Designing a minibinder against a MoaF-like domain

A phenylalanine on a beta strand, next in sequence to another, is the landmark of this site on a MoaF-like domain-containing protein from Gammaproteobacteria. No binder here has been made or assayed, so all structures and binding effects are predictions.

Target: MRSIFLFALALSGALSGCQNLPAHAGSSLADTDVFPATGHIYRVDFGSGNAFDIDFTSDHSMTFTKLQPPSRGQVETIRFDHRRIREGLYLVRWQEADRTTVVHLEDFARERVYTHITRPDGSFFSGESTLTRVH

Starting binder: MRELMVVEVGKFTLRVYSLGEGDLKAEIYFNGVKIKEVTNLTEEEKEDILNLHINEKLAKEALKIIRKILKKEQ

The two are predicted to dock like this:
Amino acid sequence: MRSIFLFALALSGALSGCQNLPAHAGSSLADTDVFPATGHIYRVDFGSGNAFDIDFTSDHSMTFTKLQPPSRGQVETIRFDHRRIREGLYLVRWQEADRTTVVHLEDFARERVYTHITRPDGSFFSGESTLTRVH
Amino acid sequence: MRELMVVEVGKFTLRVYSLGEGDLKAEIYFNGVKIKEVTNLTEEEKEDILNLHINEKLAKEALKIIRKILKKEQ
């Protein structure tokens, strides 16, 4: 969103009537949909305190911190994409340097996240946890 | 009882359910057939299971946990 916002300043103006051109592809001047987690820290918790925090530092960048041993305090910064499915429900995905692919379905209204992880070693994880704003 | 996570590695499936209060049930499937079910997980085993989602060596760690569960008394 922030990159689109900056491009929106460069593209300035509403485009009414010009609709066989995708002239505002990537433009969101009239789009007030903002990724709700940006600028906040959310906790993902599978129960019993086995959790990590996600700091959504921008619409496409996040840093997460592991809260449990053995890796407690370990921090990793990644880029992600998001798509609104409906108000408060977002499909969020990223690929890590080792090509691990993660898909989150982040339900901010119900405070839940559904996680799917495919790793290069052929393993597949599916899980459900809480998703709560902590900052 | 709520299904918390599922991990698939080769022909094994580990299904983990929350029983509330931090208690877990684990089921091991091989080729789609349940071959083990336990509710006597140690705190270390529970922590290892709950950390699987962020473990970069998921296949290795899941198989380690599966082998440990298969050895437990029922």

That phenylalanine is target F125. The 74-residue binder pairs its first strand with target F124, S126 and E128, while two helices and their connecting loop reach toward target F46, F52, R119 and D121. Each step modifies the working design, the best so far, and is compared with it.

Step 1 is L4→N/E8→Y, in the binder's first strand. L4 lies against target F46 and pairs with target E128; E8 pairs with and rests on target F124. The combination is computed to be unfavorable. Y8 keeps the old contacts, but N4 loses its backbone hydrogen bond, suggesting that strand pairing suffers.

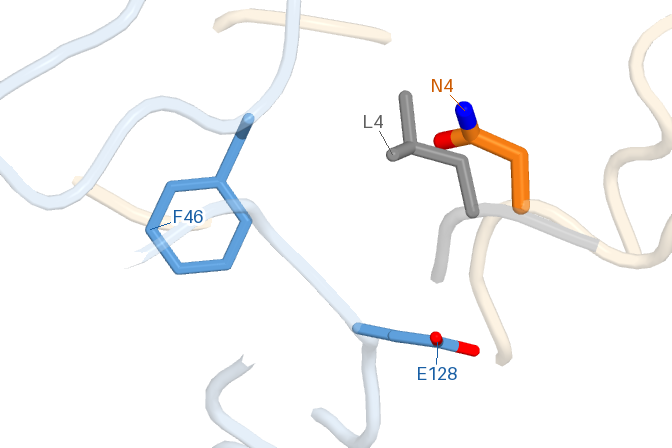
L4→N near target F46 and E128, with the old side chain gray, the new one orange and target residues blue. In every panel, a dashed line is a polar contact in that particular model; the text counts only contacts that most of the models share.

Step 2 makes H53→P/L58→M. In helix 1, H53 touches target F46, F52 and F125; in helix 2, L58 touches target R119 and S123. This variant outperforms in silico and becomes the working design. The pose shifts, leaving P53 without a stable contact, while M58 also reaches target F124 and F125. Flexible methionine may suit these rings, though neither replacement is isolated.

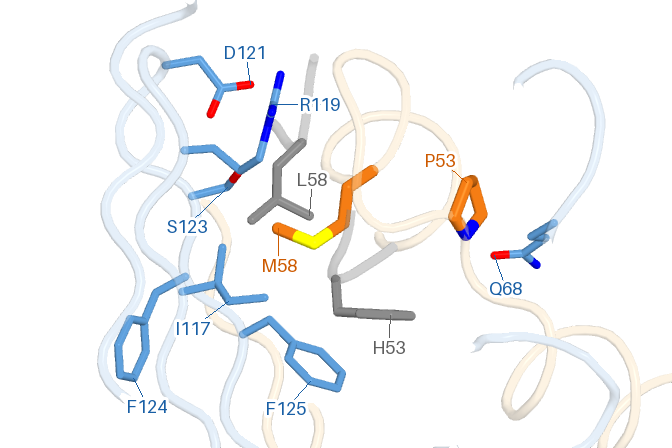
L58→M/H53→P with target R119, S123, F124 and F125.

Step 3 tries V7→K/P53→Y. Strand residue V7 rests on target F125, while P53 has no lasting partner. The pair is predicted to be severely damaging. No reliable complex emerges; a charge against the aromatic ring or crowding by tyrosine could be responsible.

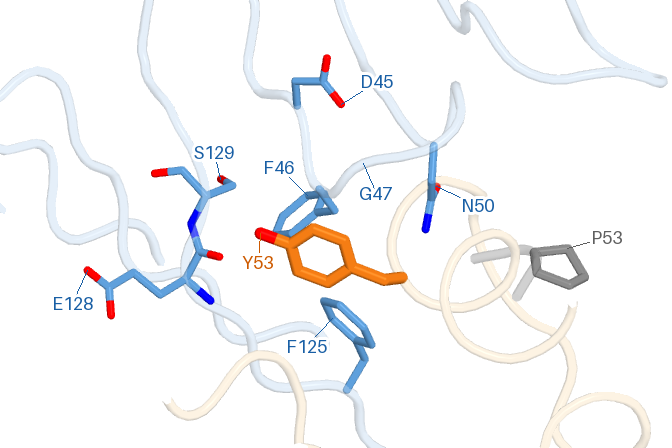
P53→Y overlaid on the earlier pose, near target F46, G47 and F125.

Step 4, V6→I, enlarges a strand residue whose backbone pairs with target S126. It is predicted to be tolerated, with no clear gain, and V6 stays. The hydrogen bond persists, and the extra carbon finds no new partner.

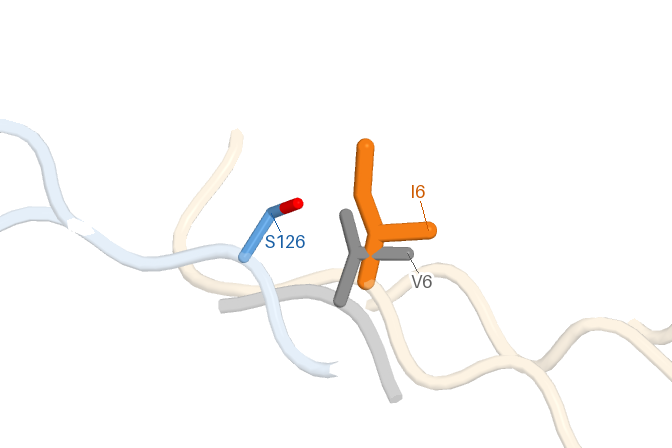
V6→I beside target S126.

Step 5 revisits that pairing position with V6→T/E56→A; loop residue E56 only grazes target R119. The change is computed to be favorable and is kept. T6 preserves the pairing and A56 makes little contact, but binder P53 now touches target F46 and hydrogen-bonds to target R119 through its backbone. The loop may settle differently, though the edited residues' own contacts explain little.

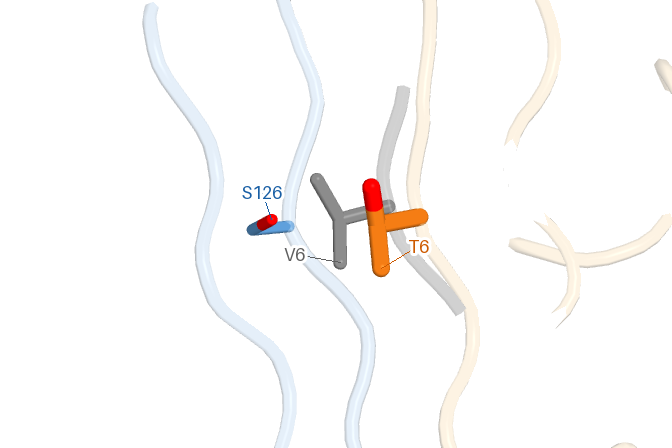
V6→T beside target S126.

Step 6 introduces L50→H/M58→F. In helix 1, L50 leans on target G47 and N50; M58 contacts target R119, D121, S123 and F125. The variant underperforms badly in silico. Both rings find partners, but binder N55 and A59 lose their backbone bonds to target R119 and D121, respectively. The rigid side chains may displace this stretch.

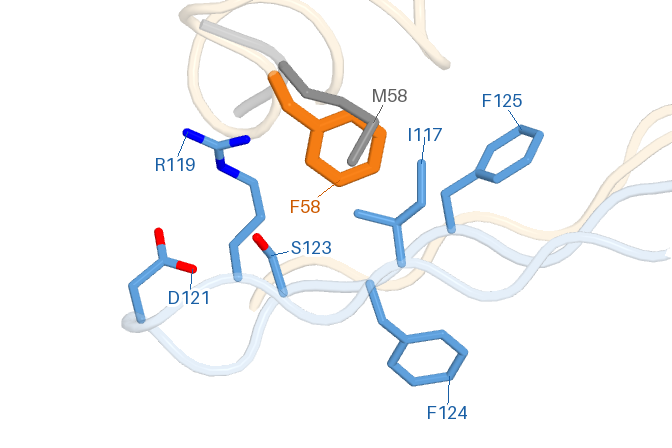
M58→F among target R119, D121, S123, F124 and F125.

Step 7 is I54→L, late in helix 1, where isoleucine touches target F52 and K66. The replacement is predicted to be advantageous and carries forward. L54 contacts target F46, N50, A51 and F52, and its backbone bonds to target K66. Leucine branches farther from the backbone, which probably fits this largely hydrophobic patch better.

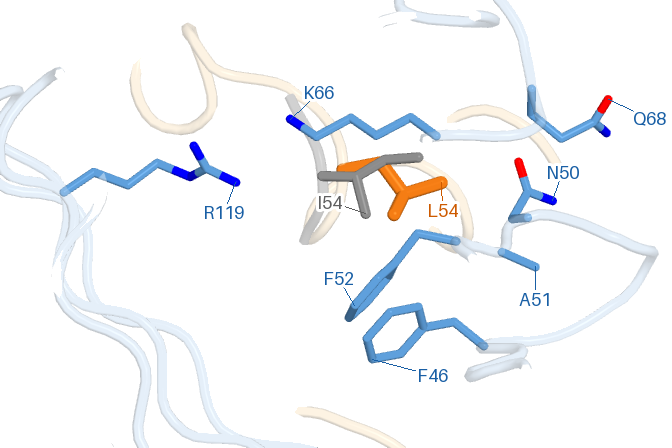
I54→L among target F46, N50, A51, F52 and K66.

Step 8 combines L50→F/A56→D. L50 sits against target G47 and N50, and A56 skims target R119 and D121. The result is computed to be strongly unfavorable. D56 finds no firm partner, and although the backbone of F50 bonds to target N50, binder E47 and N51 lose their bonds to it. The ring may disturb the seating of helix 1.

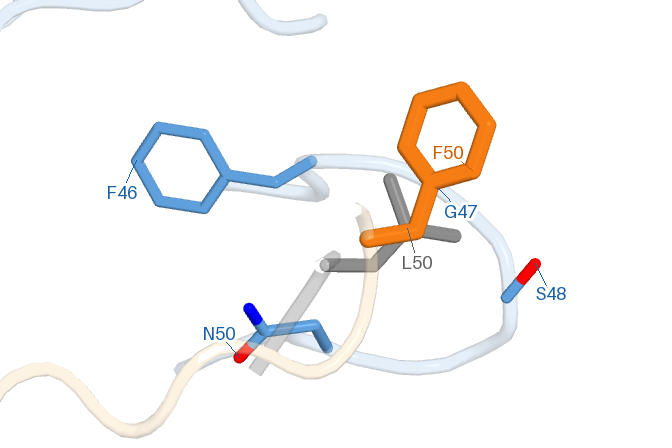
L50→F near target F46, G47, S48 and N50.

Step 9 applies N55→A/I65→V. The backbone of loop residue N55 bonds to target R119; I65, in helix 2, has no consistent target contact. The prediction is heavily damaging. No dependable pose is found, and the contacts do not explain why.

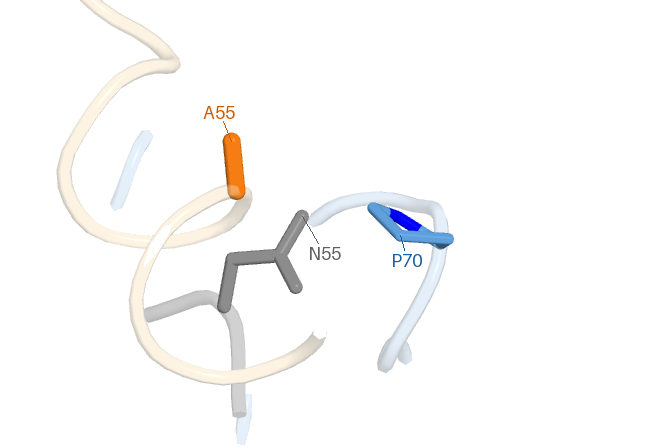
N55→A overlaid on the earlier pose, near target P70.

Step 10 joins E47→N/N55→A/A56→D. In helix 1, E47 hydrogen-bonds to target N50 and Q68; N55 bonds to target R119, which A56 only brushes. The trio outperforms in silico and is adopted. N47 keeps the bond to target N50, and A55 the backbone bond. D56 now forms salt bridges with target K66 and R119 and a hydrogen bond with target Q74, plausibly outweighing repulsion from nearby target D98. A55 and D56 each appeared in a rejected variant, so context matters.

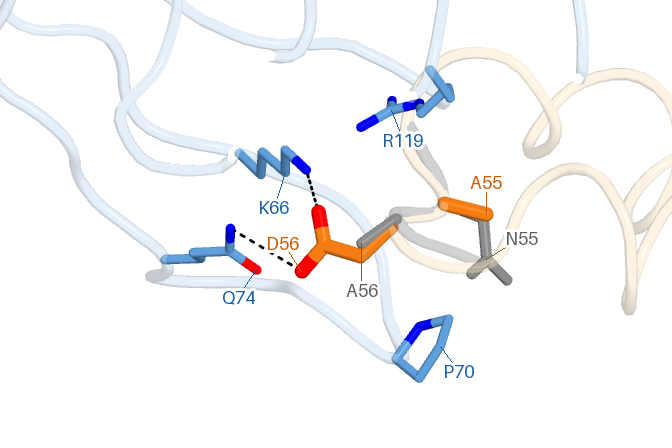
A56→D/N55→A with target K66, P70, Q74 and R119.

Step 11 tests T6→S/L50→F/N51→A. T6 by now bonds to target S126 through both backbone and side chain, L50 touches target G47 and N50, and N51, in helix 1, bonds to target N50 and the backbone of target P69. The set is computed to be highly unfavorable. The binder moves, and none of the new residues holds a stable contact, perhaps because strand and helix anchors change together.

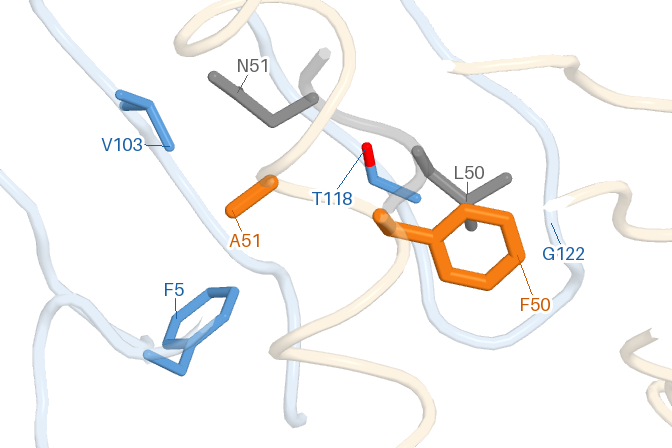
L50→F/N51→A with the old binder overlaid on the new pose, near target F5, V103, T118 and G122.

Step 12 brings V7→I/N47→Y/A59→T. V7 rests on target F125, N47 bonds to target N50, and A59, in helix 2, holds target D121. In silico, this design underperforms by a wide margin. I7 keeps its contact and T59 bonds to target D121 and S123, but Y47 makes only glancing contact. The pose shifts and binder P53 and M58 lose backbone bonds, suggesting that the added bulk fits poorly.

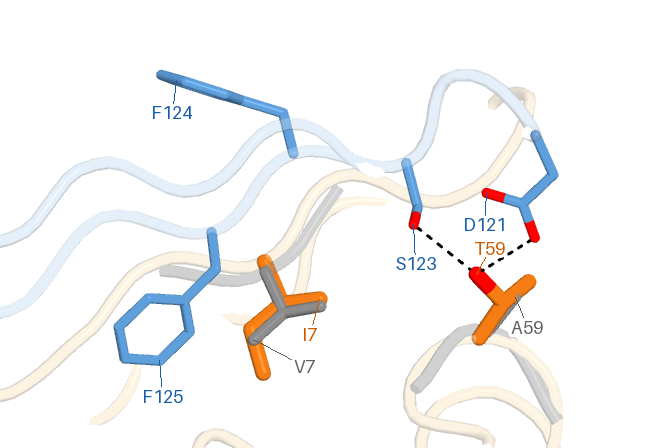
A59→T/V7→I with target D121, S123, F124 and F125.

Step 13 is L50→E/A59→F, changing the leucine against target G47 and N50 and the alanine against target D121. It is predicted to be very damaging. With no trustworthy pose, one can only infer that a charge or a large ring is unwelcome at these close contacts.

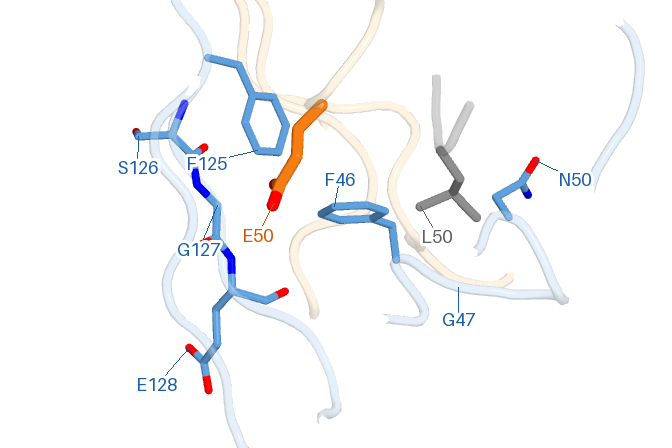
L50→E overlaid on the earlier pose, near target F46, G47 and N50.

Step 14 makes V7→L/D56→A. V7 touches target F125, and D56 engages target K66, Q74 and R119. The pair is computed to be sharply unfavorable, and no convincing complex forms. Losing the salt bridges may matter, but earlier working designs managed with A56, so L7 is also suspect.

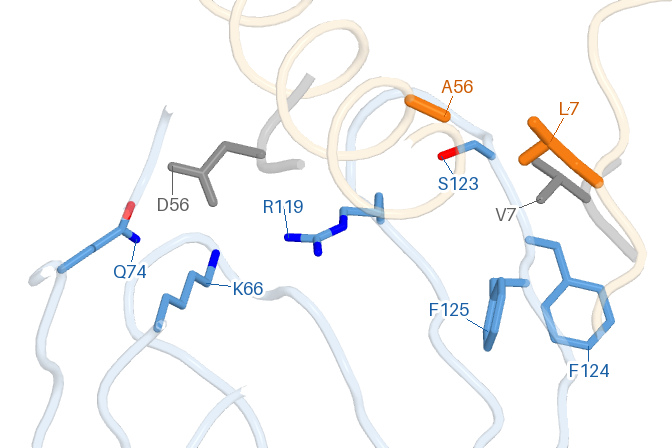
D56→A/V7→L overlaid on the earlier pose, near target K66, Q74, R119 and F125.

Step 15, L54→I, restores the original residue where leucine touches target F46, N50, A51, F52 and K66. The reversal underperforms in silico. Isoleucine keeps most of these contacts but misses target A51. With step 7, this supports a preference for leucine's shape.

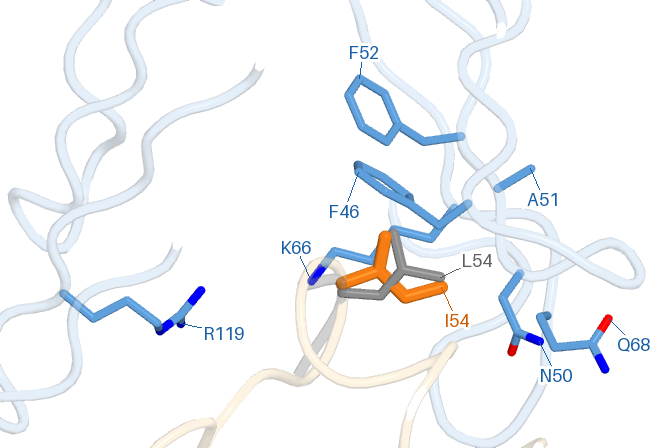
L54→I among target F46, N50, A51, F52 and K66.

Step 16 tries E8→V/L50→Y/A55→G. E8 pairs with target F124, L50 meets target G47 and N50, and A55 bonds to target R119. These replacements are predicted to be seriously damaging. V8 and G55 keep their contacts, and Y50 reaches target S48, but binder N47 and N51 lose their hydrogen bonds to the target. As in step 8, a ring at binder position 50 may upset its polar neighbors.

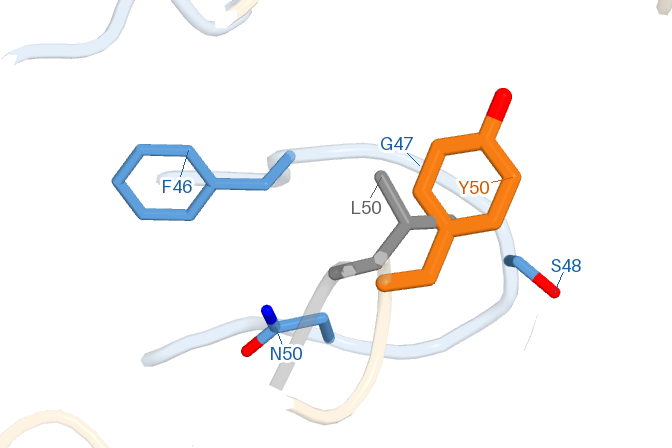
L50→Y near target F46, G47, S48 and N50.

Step 17, E3→R, reverses the charge of a strand residue that scarcely meets target E128. The effect is computed to be roughly neutral, and E3 stays. Arginine remains just as peripheral, forming no salt bridge.

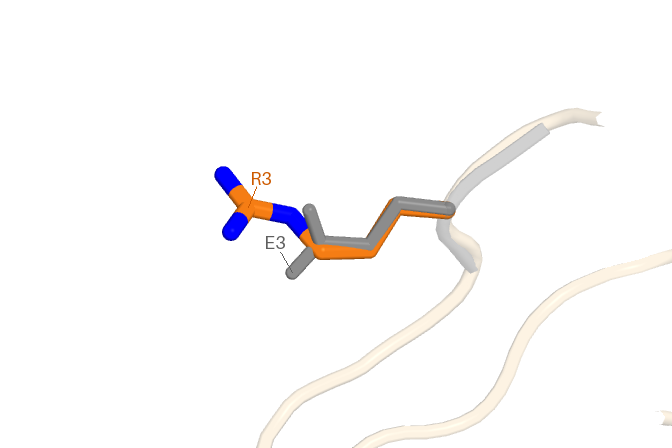
E3→R, with no target residue close enough to be drawn.

The best design is that of step 10, carrying V6→T/E47→N/H53→P/I54→L/N55→A/E56→D/L58→M. It far outperforms the starting binder in silico, with a confidently predicted interface.

Final binder: MRELMTVEVGKFTLRVYSLGEGDLKAEIYFNGVKIKEVTNLTEEEKNDILNLPLADKMAKEALKIIRKILKKEQ

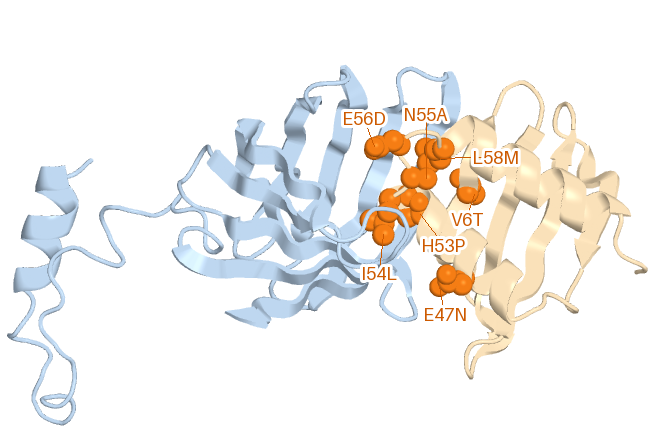
The final complex, with the target pale blue, the binder pale orange and side chains that differ from the start as orange spheres.

The predictions favor a binder whose positions 4, 6 and 8 pair with target E128, S126 and F124, while hydrophobic M5, V7, P53 and M58 gather around target F125. The clearest preference, seen with single replacements, is leucine over isoleucine at binder position 54, against target F46, A51 and F52. Support for the rest comes from combined changes: asparagines at binder positions 47 and 51 for target N50, aspartate at 56 for target K66 and R119, and small alanine at 59 beside target D121.

The predictions argue against disturbing these backbone bonds, putting aromatic or charged residues in place of binder L50, or enlarging binder V7 or A59, although none of those side-chain changes is tested alone.